A histidine, the only one in the target, sits on a helix beside a phenylalanine, where the loop of a nanobody can reach both rings. The target is a Spo0A-like sporulation initiation protein from Longibaculum muris, or possibly one domain of it. Every structure and every change in binding described here comes from computation, not experiment.

Target sequence: MFNIRKQCVINSIKEIAKREGMTVAEVQEHFRGVIEEVRTSDDPEQQAMYCKLFGRKTPTPEEFIYVLSKQTGKVRF

Starting nanobody: EVQLVESGGGLVQTGDSLRLSCAASGSTFSRYDMAWFRQAPGKQRELVARVFSGGLTLYADFAKVRFTISRDTAKQTVYLQMSSLRPEDTAVYYCAVIRGLRVYWGQGTQVTVSS

Here is the predicted structure of the unmutated complex.
């Protein structure tokens, strides 16, 4: 499933970079920072949600953006 | 306790513009994103656009050209400027505050675009 849309997510990072006046690397680094904050959060609910979505892995920026783009209104996220 | 109040929805004609607003109250967040989602009848709720705490924006493909998200961090308010509206944009639009993976939802505002 994820691999089918990998190219679309890569294009989204390029579009973000262009819109924001940033390099692709800078956008990726921004998302790595967000990912680390969520991964290491003290909030038990956020930790439970992280484990459900990613297990004990650290997603790439592309994988994380894919998950964000697929949020469907589940309030427990 | 977080409360989200959406406004700006309504009935418009194809080609019209609308500006949605949403203010968050009841709590002050230090690091949070704001977003708009929409849900059309019989469909799943879907992301329209999200603005991150650092100001980066993320748009769904259908929204990239015609919609613009912005925020006023001092007022904890997010806006969605919608242009060139089409009947397929008819939906309930929901404001959201996002802290990490946790999402706080508004009650939604109806947008109806007639042909």
């Amino acid at each position: 499933m994820f691999n089918i849309r990998k190219q679309c997510v890569i294009n989204s990072i390029k579009e973000i970079a262009k819109r924001e006046g940033m390099t692709v690397a800078e956008v990726q680094e921004h998302f790595r920072g967000v990912i680390e904050e969520v991964r290491t959060s003290d909030d038990p609910e956020q930790q439970a949600m992280y484990c459900k979505l990613f297990g004990r892995k650290t997603p790439t920026p592309e994988e994380f953006i894919y998950v964000l783009s697929k949020q469907t209104g589940k309030v427990r996220f | 306790e977080v409360q989200l109040v959406e406004s700006g929805g309504g009935l418009v004609q194809t080609g019209d513009s609308l500006r949605l607003s949403c203010a968050a109250s009841g709590s002050t967040f230090s690091r949070y994103d704001m977003a708009w989602f929409r849900q059309a009848p019989g469909k799943q709720r879907e992301l329209v656009a999200r603005v991150f705490s650092g100001g980066l924006t993320l748009y769904a493909d259908f929204a990239k050209v015609r919609f613009t998200i912005s925020r006023d961090t001092a007022k904890q308010t997010v806006y969605l400027q919608m242009s060139s509206l089409r009947p397929e944009d008819t939906a309930v639009y929901y404001c959201a505050v996002i802290r990490g993976l946790r999402v706080y939802w508004g009650q939604g505002t109806q947008v109806t675009v007639s042909s």

Numbering runs sequentially along each chain, without an antibody scheme. In the starting model, the binder's CDR2 loop lies against the target's Arg19, Glu20, Met22, His30, Phe31 and Leu68, while CDR3 meets the region from Val38 to Leu53. Each variant is built on the running best and compared with it. All substitutions are in the binder.

Leu101→Ile, in CDR3, is predicted to be deleterious. Leucine packs against the target's Val38, Met49, Tyr50 and Leu53, and its backbone hydrogen-bonds to Gln46. With isoleucine, the model cannot place the binder reliably. The two side chains are equal in size, so shape may matter here: isoleucine branches closer to the backbone.

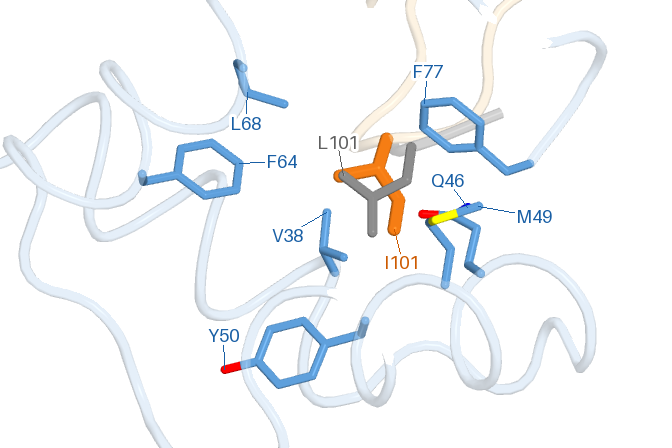
Leu101→Ile near target Val38, Gln46, Met49 and Tyr50, with the old side chain gray, the new one orange and target residues blue. In every panel, a dashed line is a polar contact in that particular model; the text counts only contacts that most of the models share.

With Thr57→Arg in CDR2, predicted affinity rises. Threonine hydrogen-bonds to the target's Arg19 and Glu20. Arginine keeps a backbone hydrogen bond to Glu20, adds a salt bridge to it and packs along Arg19. The new charge pair probably outweighs the lost hydrogen bonds. Nearby, the binder's Phe52 trades Leu68 for His30, and its Leu56 stops packing on Glu20. This variant becomes the running best.

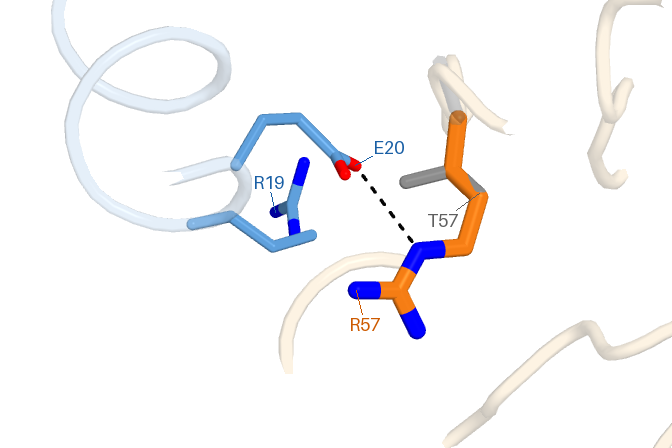
Thr57→Arg beside target Arg19 and Glu20.

Combining Phe52→Ile, Arg99→His and Leu101→Gly gives a large predicted loss. Phe52 normally rests on the target's His30 and Phe31, Leu101 sits among hydrophobic side chains, and Arg99 only grazes Gln46. No dependable binding position emerges. Removing nonpolar bulk from two loops is a plausible cause, though the three effects cannot be separated.

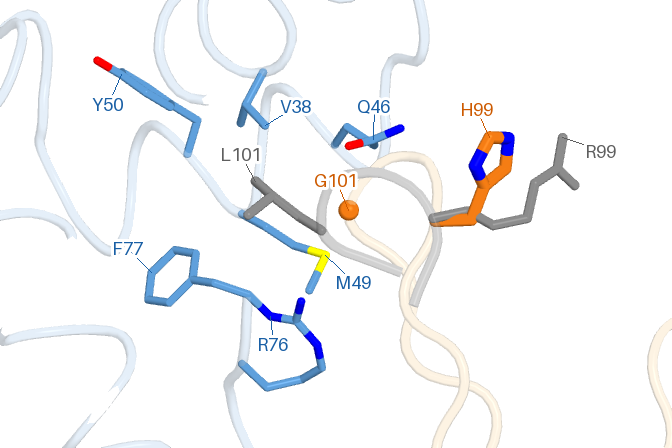
Leu101→Gly and Arg99→His, laid onto the earlier design's pose, near target Val38, Gln46, Met49 and Tyr50.

Arg31→Tyr, Leu56→Val and Leu58→Ala together are predicted to be very damaging, and leave the docking uncertain. Tyrosine cannot reproduce the CDR1 salt bridge from Arg31 to the target's Glu37. Valine offers less surface to Ile16, Met22, His30 and Phe31, and alanine probably falls short of Leu68. Any of these could contribute.

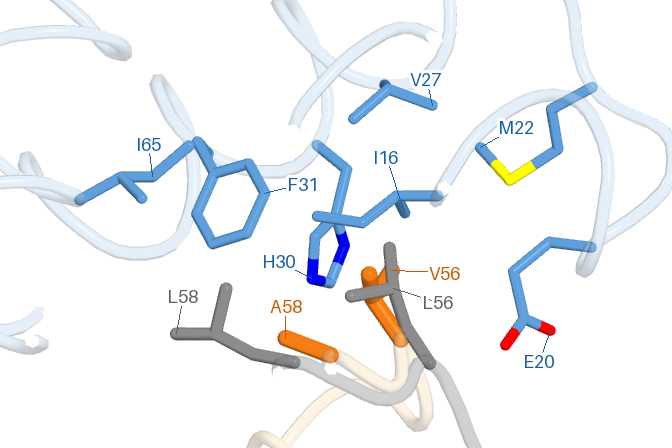
Leu56→Val and Leu58→Ala with target Ile16, Met22, His30, Phe31 and Ile65.

For Arg57→Asp, the predicted effect is strongly negative. The binder loses the positive partner of the target's Glu20 and has no settled position. An acid facing another acid would be expected to repel, and the neighboring Arg19 apparently does not compensate.

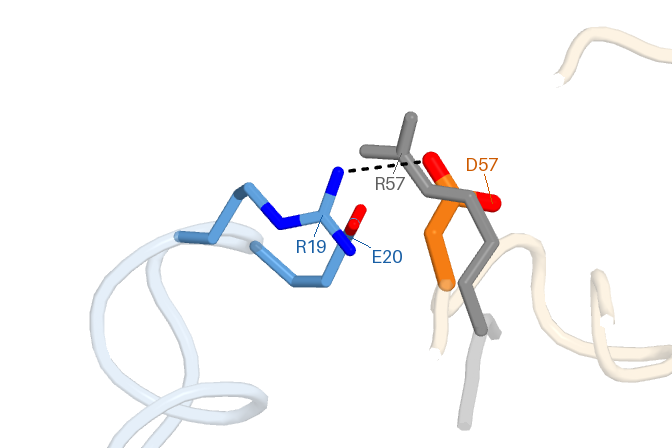
Arg57→Asp next to target Arg19 and Glu20.

Predicted affinity falls sharply with Leu56→Glu. Leucine nestles among the target's Ile16, Met22, His30 and Phe31, whereas the glutamate variant yields no trustworthy complex. A carboxylate would have to shed water to enter this largely nonpolar patch, with the target's Glu20 close by.

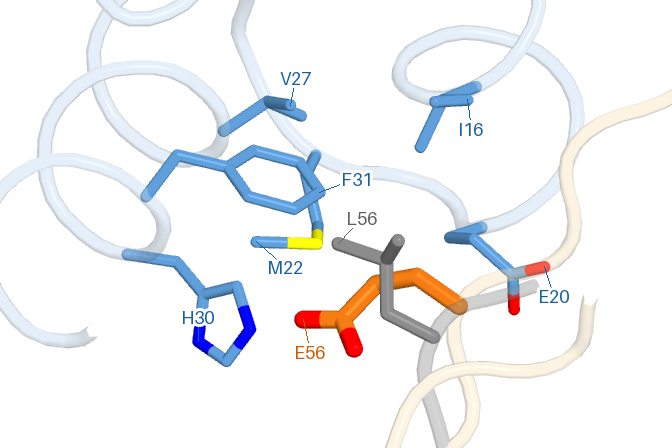
Leu56→Glu among target Ile16, Glu20, Met22, His30 and Phe31.

Leu58→Gly is predicted to be highly deleterious. The side chain that packs on the target's Leu68 disappears, and the model no longer docks the binder with confidence. Glycine also makes a backbone more flexible, so the cost may include a looser CDR2.

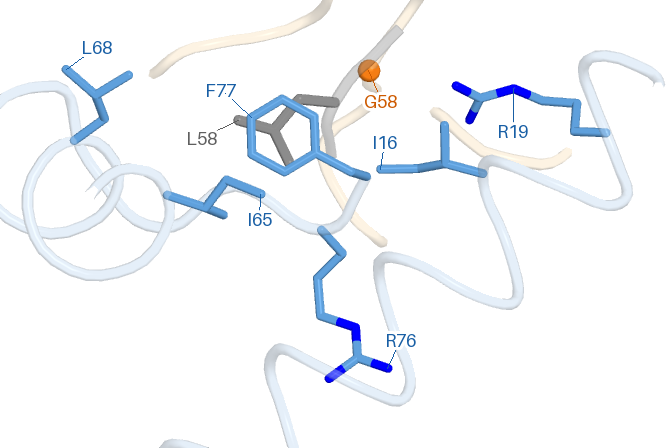
Leu58→Gly near target Ile16, Ile65 and Leu68.

Arg99→Lys is predicted to be neutral. Arginine just brushes the target's Gln46, and lysine hydrogen-bonds to it through the backbone. Elsewhere, the binder's Phe52 regains Leu68, while its Gln44 and Arg57 stop packing on Thr72 and Arg19, respectively. Either long, positive side chain seems to serve, and the running best keeps arginine.

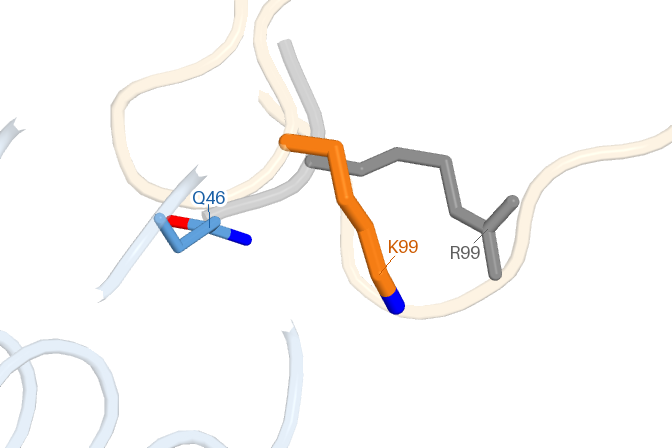
Arg99→Lys beside target Gln46.

Gly55→Leu brings a large predicted loss, with no reliable placement. Glycine makes only glancing contact with the target's Glu20, so contacts explain little. The CDR2 turn may need a backbone shape that glycine adopts easily, or may lack room for leucine.

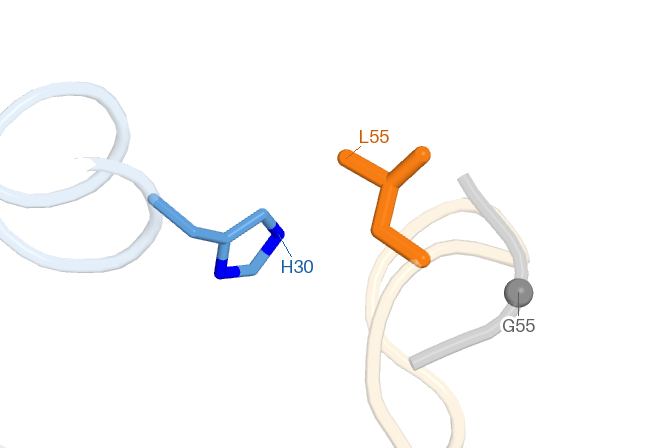
Gly55→Leu, laid onto the earlier design's pose, near target His30.

The trio Leu58→Ala, Ile98→Leu and Val103→Glu is predicted to be severely damaging, and the binding position is unresolved. Neither Ile98 nor Val103, both in CDR3, touches the target consistently, whereas Leu58 packs on Leu68. Shortening Leu58 is a suspect, given the glycine result, but the other two could disturb their own loop.

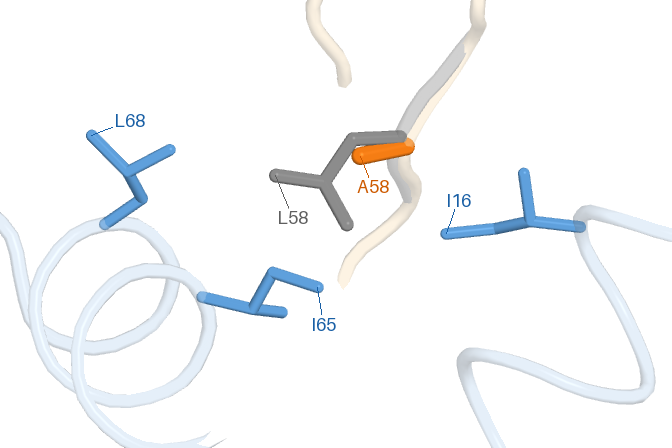
Leu58→Ala, laid onto the earlier design's pose, near target Ile16, Ile65 and Leu68.

With Leu56→Phe, predicted affinity drops steeply and no convincing complex forms. The position stays hydrophobic, so that property alone is evidently not enough. A flat, rigid ring may fit less readily than leucine among the target's Ile16, Met22, His30 and Phe31.

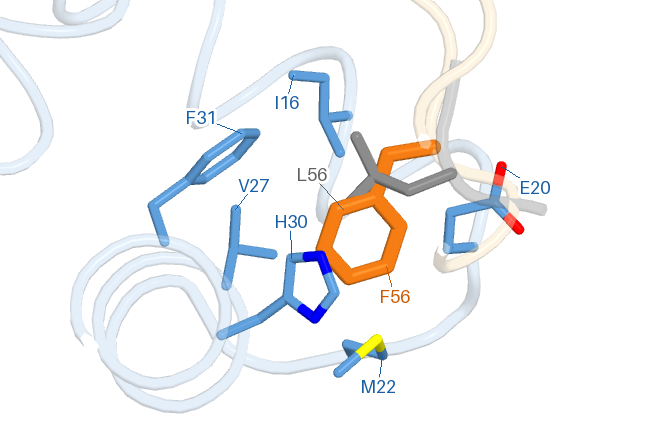
Leu56→Phe among target Ile16, Met22, Val27, His30 and Phe31.

Arg50→Glu, Arg57→Tyr and Gly100→Gln have a strongly negative predicted effect as a group, leaving the binder's placement in doubt. Tyrosine gives up the salt bridge to the target's Glu20. Glutamate reverses a charge at the edge of Leu68, and glutamine adds bulk where glycine skims Val38 and Gln46. Their individual shares are unknown.

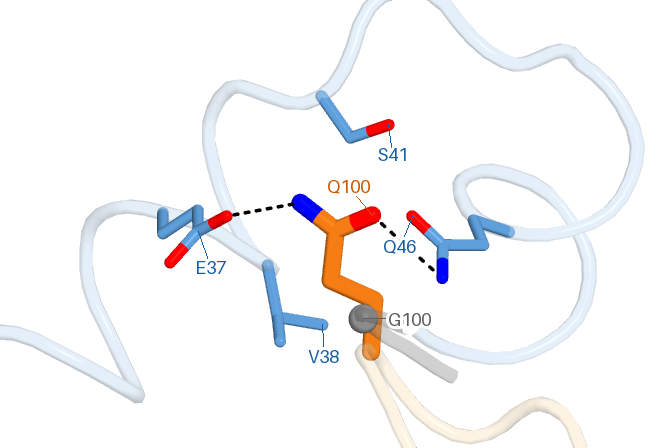
Gly100→Gln near target Glu37, Val38, Ser41 and Gln46.

A large predicted loss follows Gly55→Leu, Leu101→Phe and Arg102→Glu, and the model finds no firm position. Gly55→Leu does comparable harm alone, so little can be learned about its companions. Phenylalanine could crowd the target's Val38, Met49 and Tyr50, and glutamate would face Asp43 and Glu45, the acids that Arg102 pairs with.

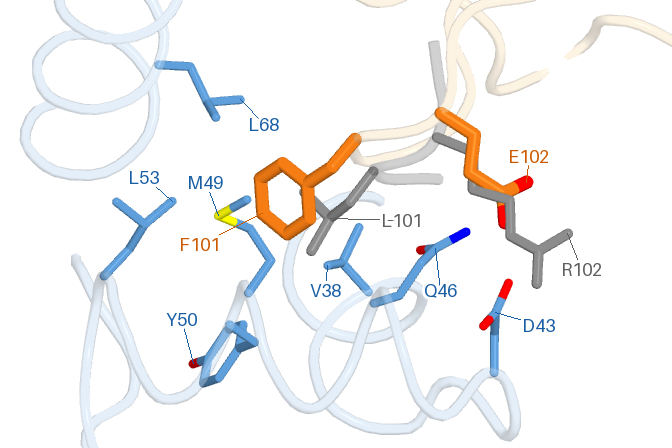
Leu101→Phe and Arg102→Glu near target Val38, Asp43, Gln46, Met49 and Tyr50.

Gly100→Val is predicted to be very deleterious. Glycine lightly touches the target's Val38 and Gln46, and with valine the docking becomes unreliable. Such slight contacts do not account for the result. A branched side chain may clash, or bend the loop that positions the binder's Leu101.

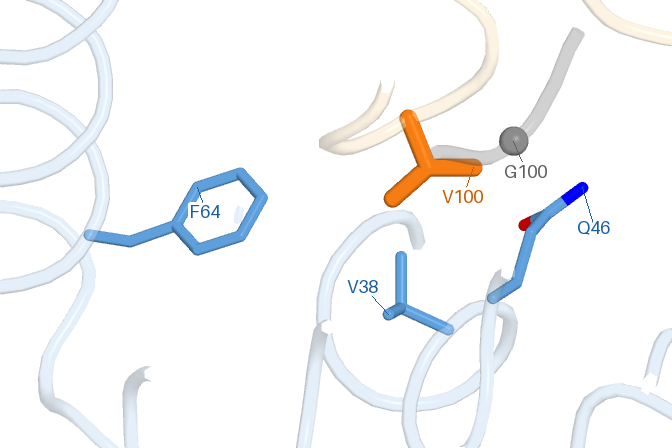
Gly100→Val near target Val38, Gln46 and Phe64.

Arg31→Lys, Gly54→Ser and Leu56→Ile together are predicted to be beneficial. Lysine preserves the salt bridge to the target's Glu37. Serine just reaches His30, where glycine had no steady contact. Isoleucine packs on Met22 and His30 but lets go of Ile16 and Phe31. Meanwhile, the binder's Phe52 recovers Leu68 and its Arg57 gains a backbone hydrogen bond to Arg19. CDR2 may be settling more comfortably as a whole, though no single substitution can be credited. All three enter the running best.

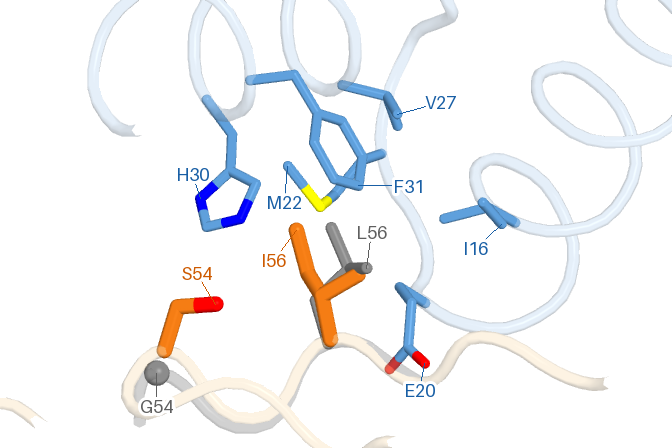
Leu56→Ile and Gly54→Ser near target Glu20, Met22, His30 and Phe31.

Arg102→Ile gives a predicted gain. Arginine forms salt bridges with the target's Asp43 and Glu45. Isoleucine packs against Glu45 and Met49 instead, and the binder's Arg99 takes over both salt bridges. The likely benefit is added nonpolar contact with the acids still paired. This apparently outweighs lost framework packing on the target's Thr72 and Gly73, and the binder's Asp61 coming close to the like-charged Glu15. The substitution joins the running best.

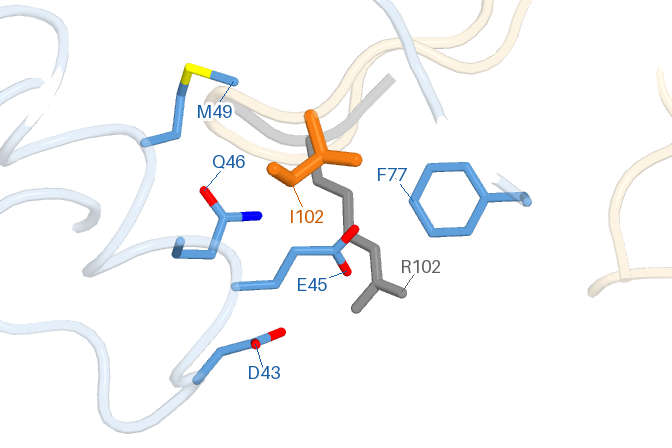
Arg102→Ile near target Asp43, Glu45, Gln46 and Met49.

With Ile56→Tyr, Ile102→Arg and Tyr104→Phe, predicted affinity falls. Tyrosine spreads beyond the target's Met22 and His30 to Ile16, Glu20, Val27 and Phe31. Arg102 pairs with Asp43 and Glu45 again but gives up Met49, and the binder's Arg99 loses Glu45. Phe104 lacks the packing that Tyr104 makes on the target's Phe77. Undoing the previous gain probably contributes, and the wider contact at position 56 does not rescue the combination.

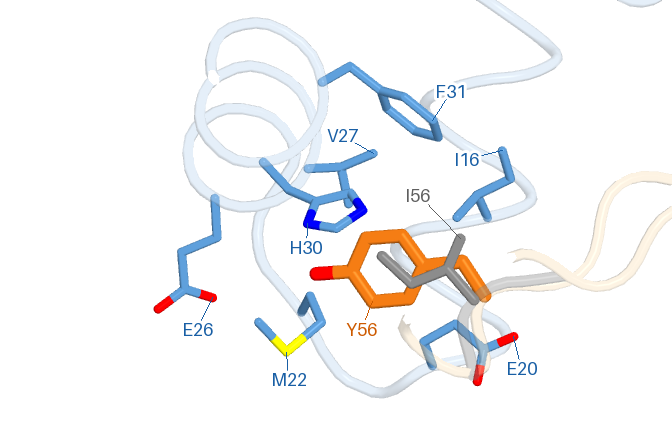
Ile56→Tyr among target Ile16, Glu20, Met22, Val27, His30 and Phe31.

The best design overall carries Arg31→Lys, Gly54→Ser, Leu56→Ile, Thr57→Arg and Arg102→Ile. It is predicted to bind much better than the starting nanobody, although confidence in its modelled interface is only moderate.

Final nanobody: EVQLVESGGGLVQTGDSLRLSCAASGSTFSKYDMAWFRQAPGKQRELVARVFSSGIRLYADFAKVRFTISRDTAKQTVYLQMSSLRPEDTAVYYCAVIRGLIVYWGQGTQVTVSS

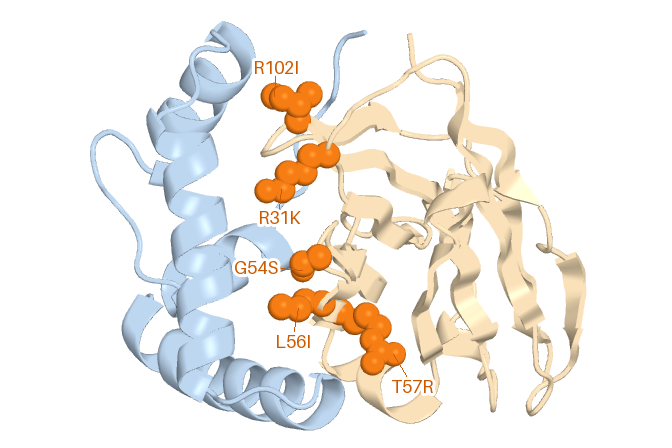
The final complex, with the target pale blue, the binder pale orange and side chains that differ from the start as orange spheres.

The predictions favor two hydrophobic anchors on this target, flanked by positive charges. In CDR3, binder position 101 prefers leucine against the target's Val38, Met49, Tyr50, Leu53 and Phe64, with isoleucine at 102 covering Met49. In CDR2, the favored arrangement has leucine or isoleucine at 56 against Met22 and His30, leucine at 58 near Ile65 and Leu68, and phenylalanine at 52 on His30 and Phe31, though position 52 is never tested alone.

Around these anchors, the models favor arginine at binder position 57 for the target's Glu20, lysine or arginine at 31 for Glu37, and a positive side chain at 99, where arginine serves Asp43 and Glu45. They argue against acids at 56 or 57, phenylalanine at 56, isoleucine at 101, stripping the side chain from 58, and bulky replacements for the glycines at 55 and 100.